Student: The target is a DUF3253 domain-containing protein from Lecanoromycetidae.

Target sequence: MAREATIHREILITHLDRLLSARAYPKTICPSEVPRALTVTELKTLGVSDWRDLMPEVREMIWDLRQRGQVDILQKGSLVPDDVDLTDIKGPIRARKIPC

Starting minibinder: QHYSEKEKIARRFRYTYYRLKRLRREQQQNPSPAIRKEIKKALARAKKLYNELKSFSNFTPEEKKIKKAQQELIKELQ

Predicted starting complex, target first:
């Protein structure tokens, strides 16, 4: 059901927004910081035993923010090119909030 | 990800809209040949995606709004 995915998104987006907002531009966060910030209670609410299981959803959330003009995504210190899709990216990414 | 073909193109198009807005702001604040080159590349991509969207008709209100806004932005920056 879409309800479970909505609950996952609400908990994860709260942590993602907090971490992005707290990291001073041009510094970046690692996507794994988001699920690693979950409390035991939040993990139980999400029904996961391992925060790593949330990494695909976190990566997708960050990509959606990039597509909406809210974050930069970087690999090896460089912005990912404008014409690259998430499915084309191999390896670790970094994210940062675009300043207002 | 389970996006239809229209949704994939529309999401890429939305990104080019926000990218162009950011580049326009940067050029206004600190004009440079490098930013002008980036605008030119982003315009080309936006025009291509706009043409690809012409074959679809099931746009959300947000998508329609961005299509209109991007058309205006492309005309401004050409």
């Amino acid at each position: 059901m879409a309800r479970e995915a909505t609950i996952h998104r609400e908990i994860l987006i709260t942590h993602l927004d907090r971490l992005l907002s707290a990291r001073a531009y041009p510094k970046t966060i690692c996507p794994s910081e988001v699920p690693r910030a979950l409390t035991v209670t939040e993990l139980k609410t999400l029904g996961v035993s391992d925060w790593r299981d949330l990494m695909p959803e976190v990566r997708e959330m960050i990509w959606d923010l990039r597509q909406r003009g809210q974050v930069d995504i970087l690999q090896k210190g460089s912005l990912v090119p404008d014409d690259v899709d998430l499915t084309d990216i191999k390896g670790p990414i970094r994210a940062r909030k675009i300043p207002c | 990800q389970h996006y239809s073909e229209k949704e994939k193109i529309a999401r890429r198009f939305r990104y080019t809209y926000y990218r162009l807005k950011r580049l326009r702001r940067e050029q206004q604040q600190n004009p440079s040949p490098a930013i002008r080159k980036e605008i030119k590349k982003a315009l080309a991509r936006a025009k291509k995606l706009y043409n690809e969207l012409k074959s679809f008709s099931n746009f959300t209100p947000e998508e329609k709004k961005i299509k209109k806004a991007q058309q205006e932005l492309i005309k401004e920056l050409q």

Every structure here, and every verdict on whether binding rises, falls or holds, is computed rather than measured.

In the first round, is R to M at position 14 likely to make the binder stickier?

Tutor: No, likely unchanged. The binder's R14, in helix 1, sits near the target's R68, another positive charge. M14 removes that pairing and only grazes the target's Q67, with no clear predicted benefit. The starting design remains the incumbent.

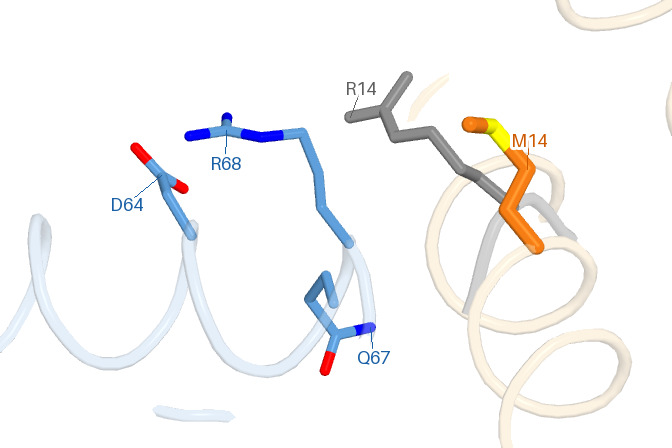
R to M at position 14 near target D64, Q67 and R68, with the old side chain gray, the new one orange and target residues blue. Dashes in these pictures mark polar contacts in a single prediction; the description keeps to bonds found in a majority of the models.

Student: What is the impact of combining R to G at position 11, R to M at position 14 and A to L at position 42?

Tutor: Predicted binding strength increases. Binder position 11, in helix 1, trades a salt bridge with target D64 for a backbone hydrogen bond to target Q67, perhaps because glycine allows a closer approach. M14 brushes target Q67 and R68, and L42 in helix 2 now just reaches target D82. The binder's Y3 gains a hydrogen bond to D64, while its Y15 loses one to D82 and its R19 stops packing there. No single mutation can take the credit, and all three enter the new incumbent.

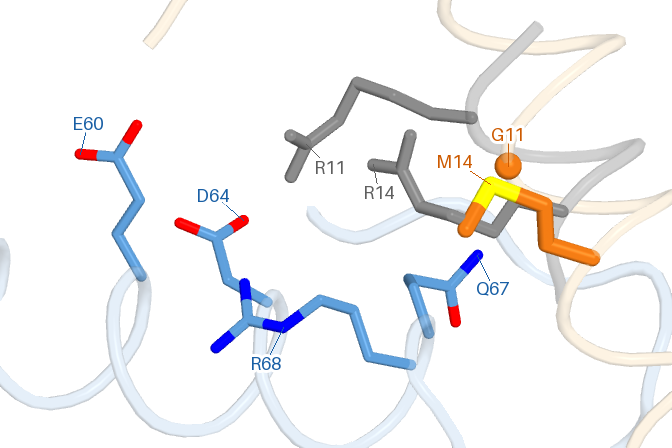
R to G at position 11 and R to M at position 14, with target E60, D64, Q67 and R68.

Student: Would Y to F at position 3, R to N at position 12 and Y to D at position 18 gain or lose affinity?

Tutor: They are likely to lose affinity. In the incumbent, Y3 in the opening loop hydrogen-bonds to target E60 and D64. In helix 1, R12 forms a salt bridge with target D85, and Y18 rests on target R68 and G69. The variant docks differently, with F3 against target S21 through A24, N12 grazing target P99 and C100, and D18 hydrogen-bonded to target Y25. Losing a hydroxyl, a charge and a ring together may undo the earlier fit.

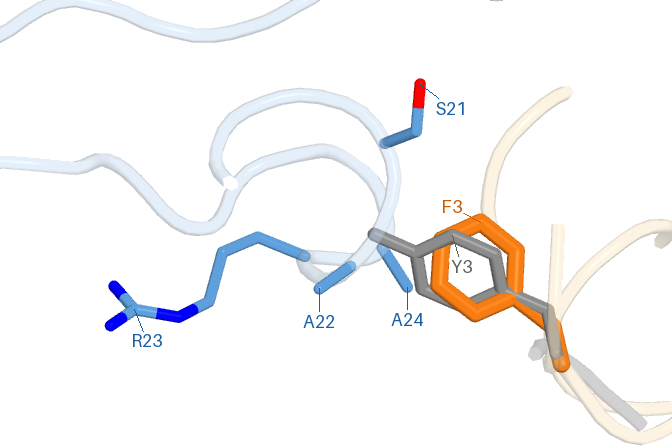
Y to F at position 3, with the old binder laid onto the new pose beside target S21, A22, R23 and A24.

Student: True or false: R to K at position 12, Y to T at position 18 and R to N at position 22 together strengthen binding.

Tutor: False; predicted binding gets much weaker, and no reliable docking emerges. Besides altering R12 and Y18, this removes the binder's R22 in helix 1. That arginine forms a salt bridge with target D72, hydrogen-bonds to target Y25 and lies against target I98, despite the nearby positive target R96. Asparagine is shorter and neutral, but the blame cannot be divided among these mutations.

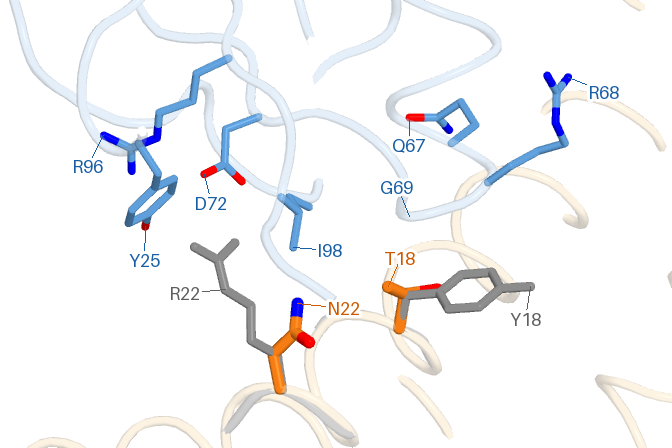
R to N at position 22 and Y to T at position 18, laid onto the earlier pose near target Y25, Q67 to G69, D72, R96 and I98.

Student: Are Y to V at position 15, R to K at position 45 and E to D at position 62 likely to make it stickier?

Tutor: No, likely far less sticky, with no dependable placement on the target. The binder's Y15 in helix 1 nestles against target R66, Q67 and D82. Its R45 in helix 2 leans on target D82 and D83, and its E62 in helix 3 skims target R68. Each replacement is smaller, so lost reach is a plausible cause.

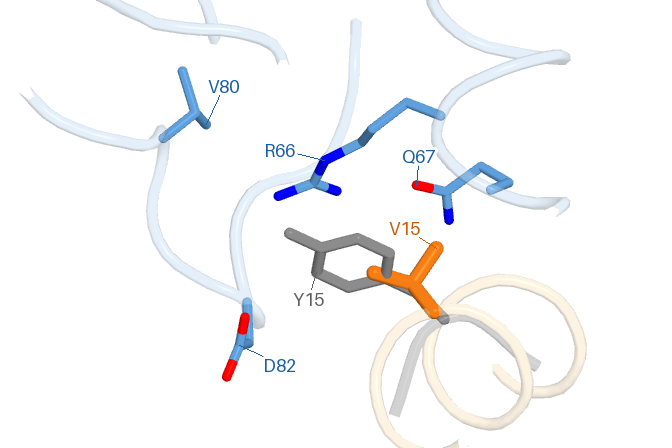
Y to V at position 15, laid onto the earlier pose near target R66, Q67, V80 and D82.

Student: How does Y to W at position 15 affect binding strength?

Tutor: Predicted binding strength decreases sharply, and the complex becomes uncertain. Tryptophan is aromatic too, but its bulkier rings may not fit where tyrosine meets target R66, Q67 and D82.

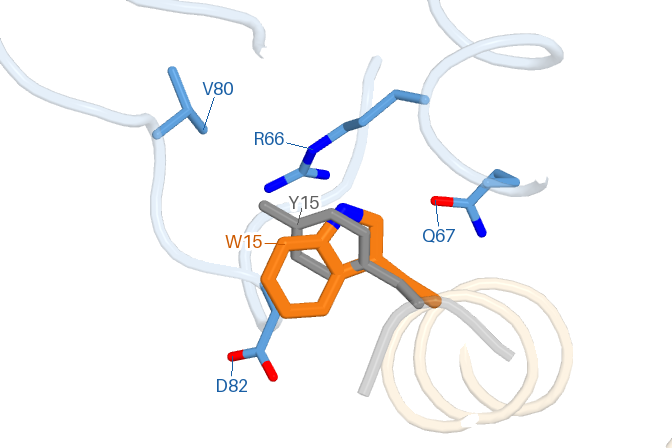
Y to W at position 15, with target R66, Q67, V80 and D82.

Student: Is Y to K at position 15 likely to gain or lose affinity?

Tutor: It is likely to lose a great deal, again without a trustworthy pose. Lysine could in principle pair with target D82, but it lacks a flat ring and brings positive charge near target R66. With the tryptophan result, this suggests the site favors tyrosine's particular size and shape.

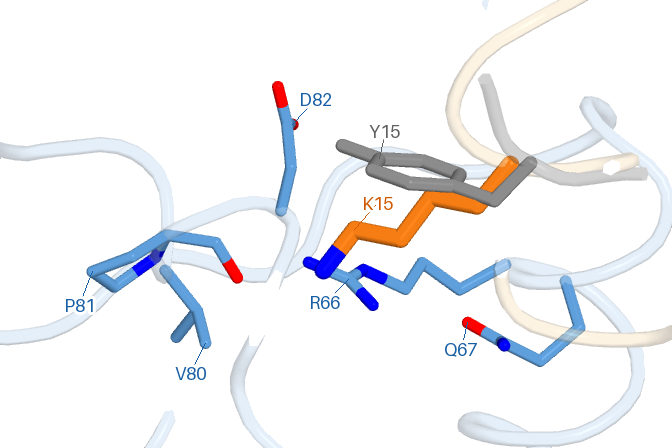
Y to K at position 15, laid onto the earlier pose near target R66, Q67, V80, P81 and D82.

Student: True or false: Q to H at position 1 strengthens binding.

Tutor: True, predicted binding improves. At the tip of the binder's opening loop, Q1 rests on target L86, whereas H1 settles against target E60. A polar ring may suit that acidic neighbor, which the binder's Y3 also engages. H1 joins the incumbent.

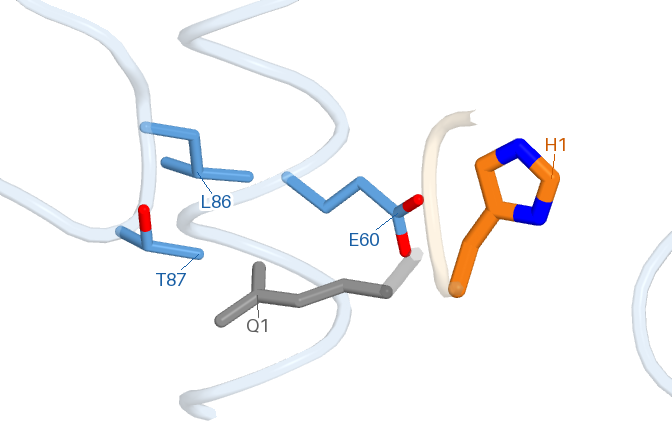
Q to H at position 1, with target E60, L86 and T87.

Student: Is R to L at position 12 likely to make the binder stickier?

Tutor: No, likely much less sticky, with no convincing bound arrangement. Leucine cannot replace the salt bridge from the binder's R12 to target D85. Since this mutation comes alone, it points to R12 as an anchor on that acidic target loop.

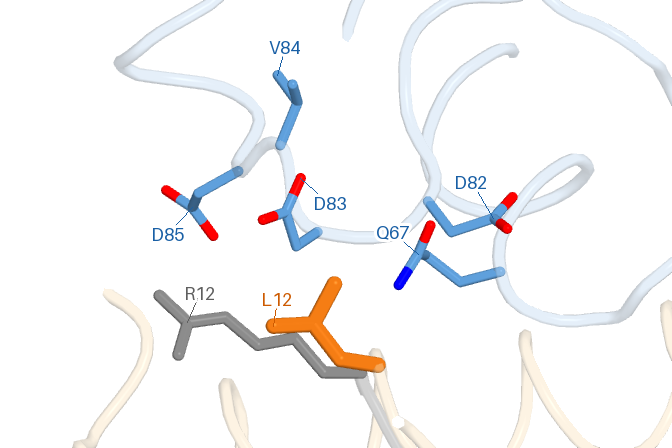
R to L at position 12, with target Q67, D82, D83, V84 and D85.

Student: What is the impact of Y to H at position 3, K to T at position 8 and R to I at position 12?

Tutor: Predicted binding strength falls steeply, leaving the docking unresolved. The binder gives up Y3, which hydrogen-bonds to target E60 and D64, along with K8 in helix 1, which lightly touches target D85, and R12, which pairs with it. Losing R12 might be enough, so this says little about the other positions.

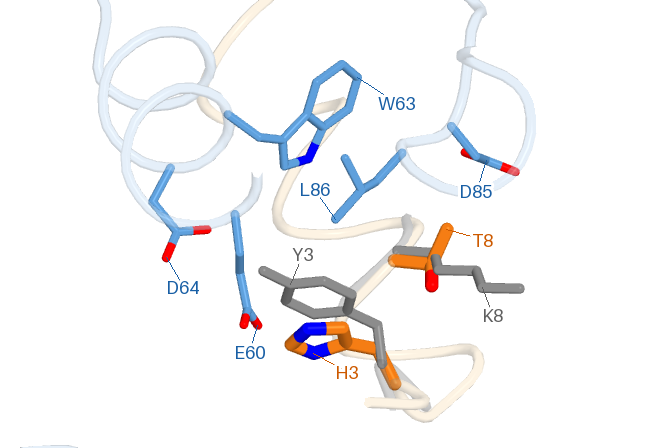
Y to H at position 3 and K to T at position 8, laid onto the earlier pose near target E60, W63, D64, D85 and L86.

Student: Would R to E at position 12, R to W at position 19 and E to R at position 62 gain or lose affinity?

Tutor: They are likely to lose heavily, and no credible pose appears. The incumbent's R12, R19 in helix 1, and E62 form salt bridges with target D85, D82 and R68, respectively. Tryptophan removes a charge, and the reversals would set like charges face to face, which probably contributes.

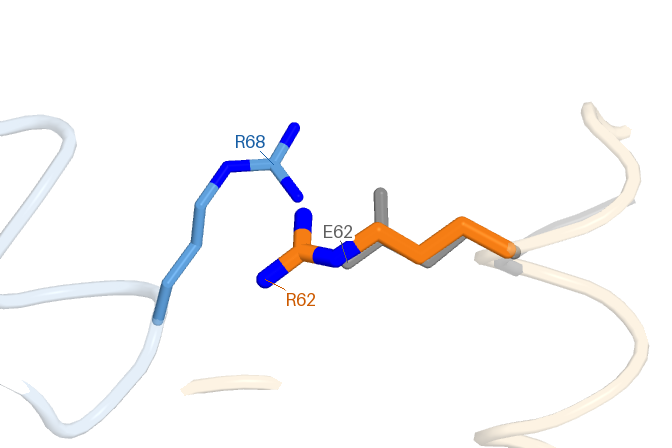
E to R at position 62, laid onto the earlier pose beside target R68.

Student: True or false: K to I at position 67 strengthens binding.

Tutor: False; predicted binding gets weaker. Neither side chain at this spot in the binder's helix 3 keeps a steady hold on the target. The binder's L42 does stop packing against target D82, hinting at an indirect shift, but the contacts leave the cause unclear.

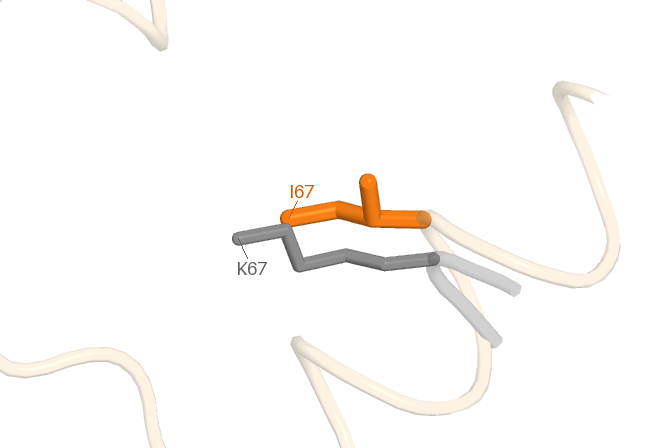
K to I at position 67, with no target residue close enough to draw.

Student: Is R to Q at position 22 likely to make it stickier?

Tutor: No, likely far less sticky, and its placement is unreliable. Glutamine can hydrogen-bond, but cannot form a salt bridge with target D72 and has less reach toward target Y25 and I98. Arginine's length and charge seem to outweigh any repulsion from target R96.

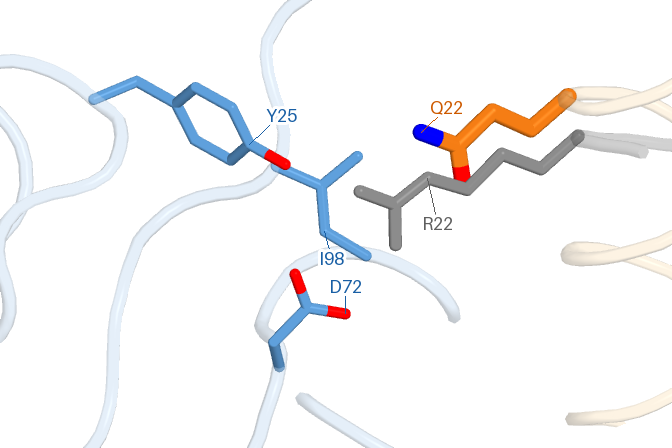
R to Q at position 22, with target Y25, D72 and I98.

Student: How does M to I at position 14 affect binding strength?

Tutor: Predicted binding strength decreases. The binder's M14 brushes target Q67 and R68, while I14 grazes only Q67. The binder's Y15 regains its hydrogen bond to target D82, without rescuing the result. As arginine and methionine fare alike here, a long, flexible side chain may fit better than one branched near the backbone.

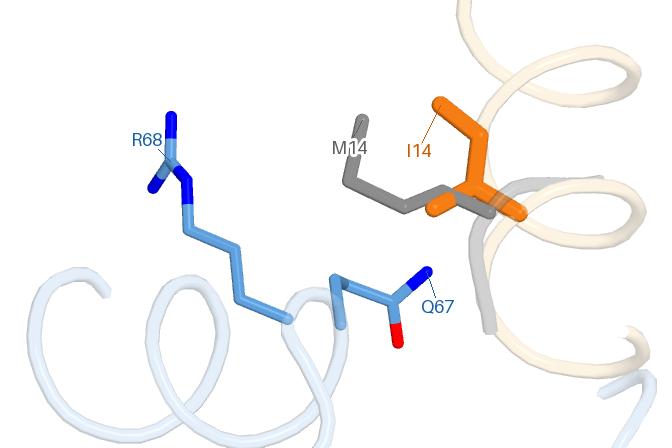
M to I at position 14, with target Q67 and R68.

Student: Is T to I at position 16 likely to gain or lose affinity?

Tutor: It is likely to gain substantially. The binder's T16 in helix 1 has no lasting target contact, whereas I16 packs against target D82, and the binder's R12 now also lies against target D83. The binder's Y3 loses its hydrogen bond to target E60, and its R19 loses the salt bridge to D82, but its E38 no longer sits close to that like charge. Snugger packing on the loop and less repulsion may explain the gain. I16 enters the incumbent.

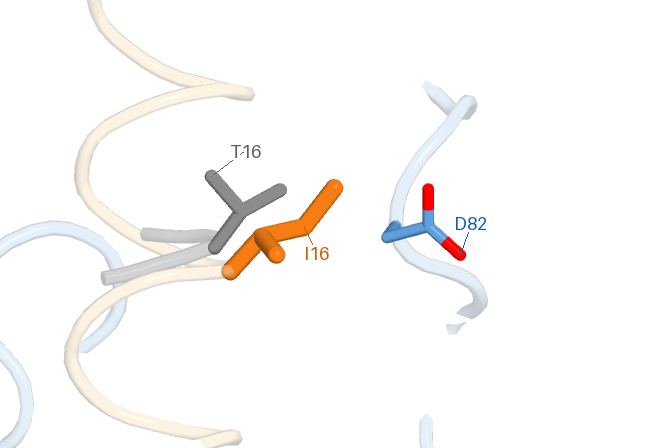
T to I at position 16, with target D82.

Student: True or false: Q to A at position 29 strengthens binding.

Tutor: False; predicted binding is essentially unchanged. Neither residue at this far end of the binder's helix 1 engages the target consistently. The incumbent keeps Q29.

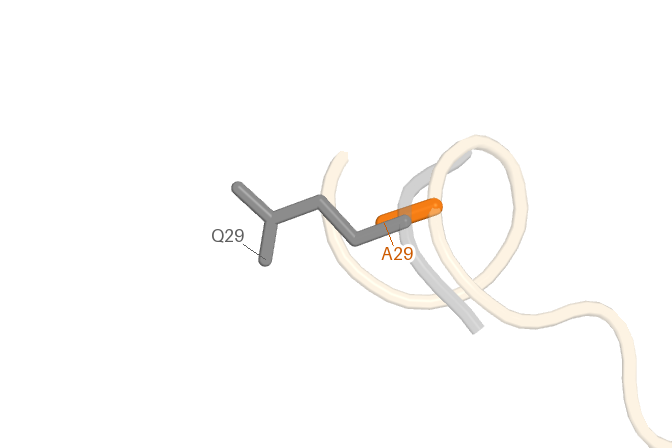
Q to A at position 29, with no target residue close enough to draw.

Student: Are Y to I at position 18, R to K at position 19 and R to H at position 45 likely to make it stickier?

Tutor: No, likely much less sticky, with no well-defined complex. The binder's Y18 covers target R68 and G69, its R19 now only skims target L79, and its R45 both packs and forms a salt bridge with target D82. Losing the ring at 18 or the dependable charge at 45 could matter, though neither is tested alone.

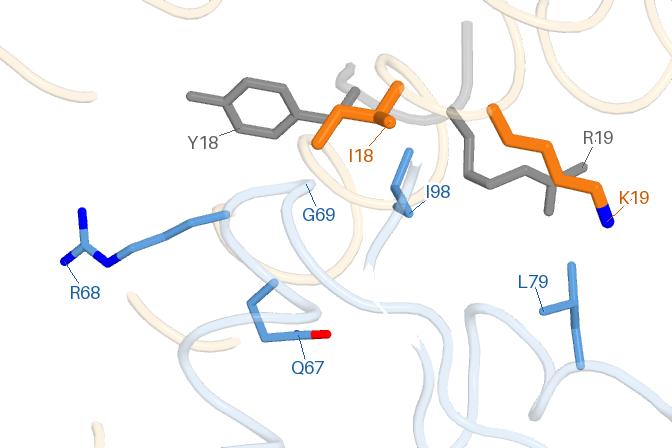
Y to I at position 18 and R to K at position 19, laid onto the earlier pose near target Q67, R68, G69, L79 and I98.

Student: What is the impact of Y to L at position 50?

Tutor: Predicted binding strength is about the same. This position in the binder's helix 2 makes no steady target contact with either side chain, and the incumbent keeps Y50.

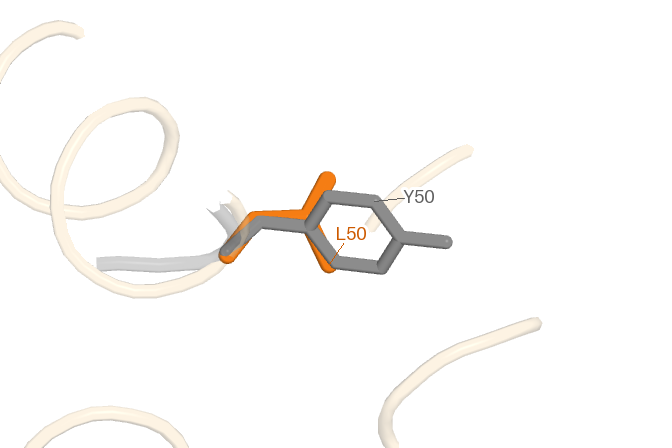
Y to L at position 50, with no target residue close enough to draw.

Student: Which design comes out best overall?

Tutor: The one carrying H1, G11, M14, I16 and L42, which has a confidently modelled interface and is predicted to bind far better than the start.

Its sequence is: HHYSEKEKIAGRFMYIYYRLKRLRREQQQNPSPAIRKEIKKLLARAKKLYNELKSFSNFTPEEKKIKKAQQELIKELQ

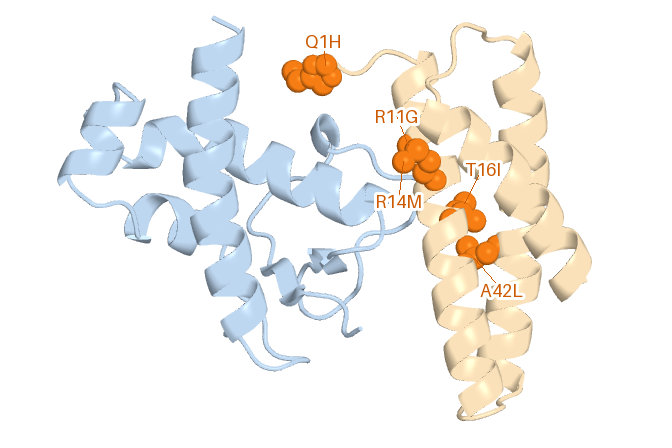
The final complex, with the target pale blue, the binder pale orange and side chains that differ from the start as orange spheres.

Student: What does this target want from a binder?

Tutor: The predictions favor a helix that pairs charges and packs closely. The best-supported binder residues are R12 for target D85, R22 for target D72 and its neighbors, and Y15 against target R66, Q67 and D82. Hydrophobic I16 on target D82 and the H1 ring on target E60 each help as single mutations.

Other binder residues have support only from contacts and combined mutations. G11 offers its backbone to target Q67, Y3 its hydroxyl to target D64, and Y18 its ring to target R68 and G69. Positive K8 and R45 meet target D85 and D82, and negative E62 meets target R68.

The predictions argue against neutral replacements for the binder's R12 or R22, tryptophan or lysine at 15, and isoleucine at 14. Positions away from the target also need care: the mutations at 29 and 50 are tolerated, but isoleucine at 67 is predicted to weaken binding.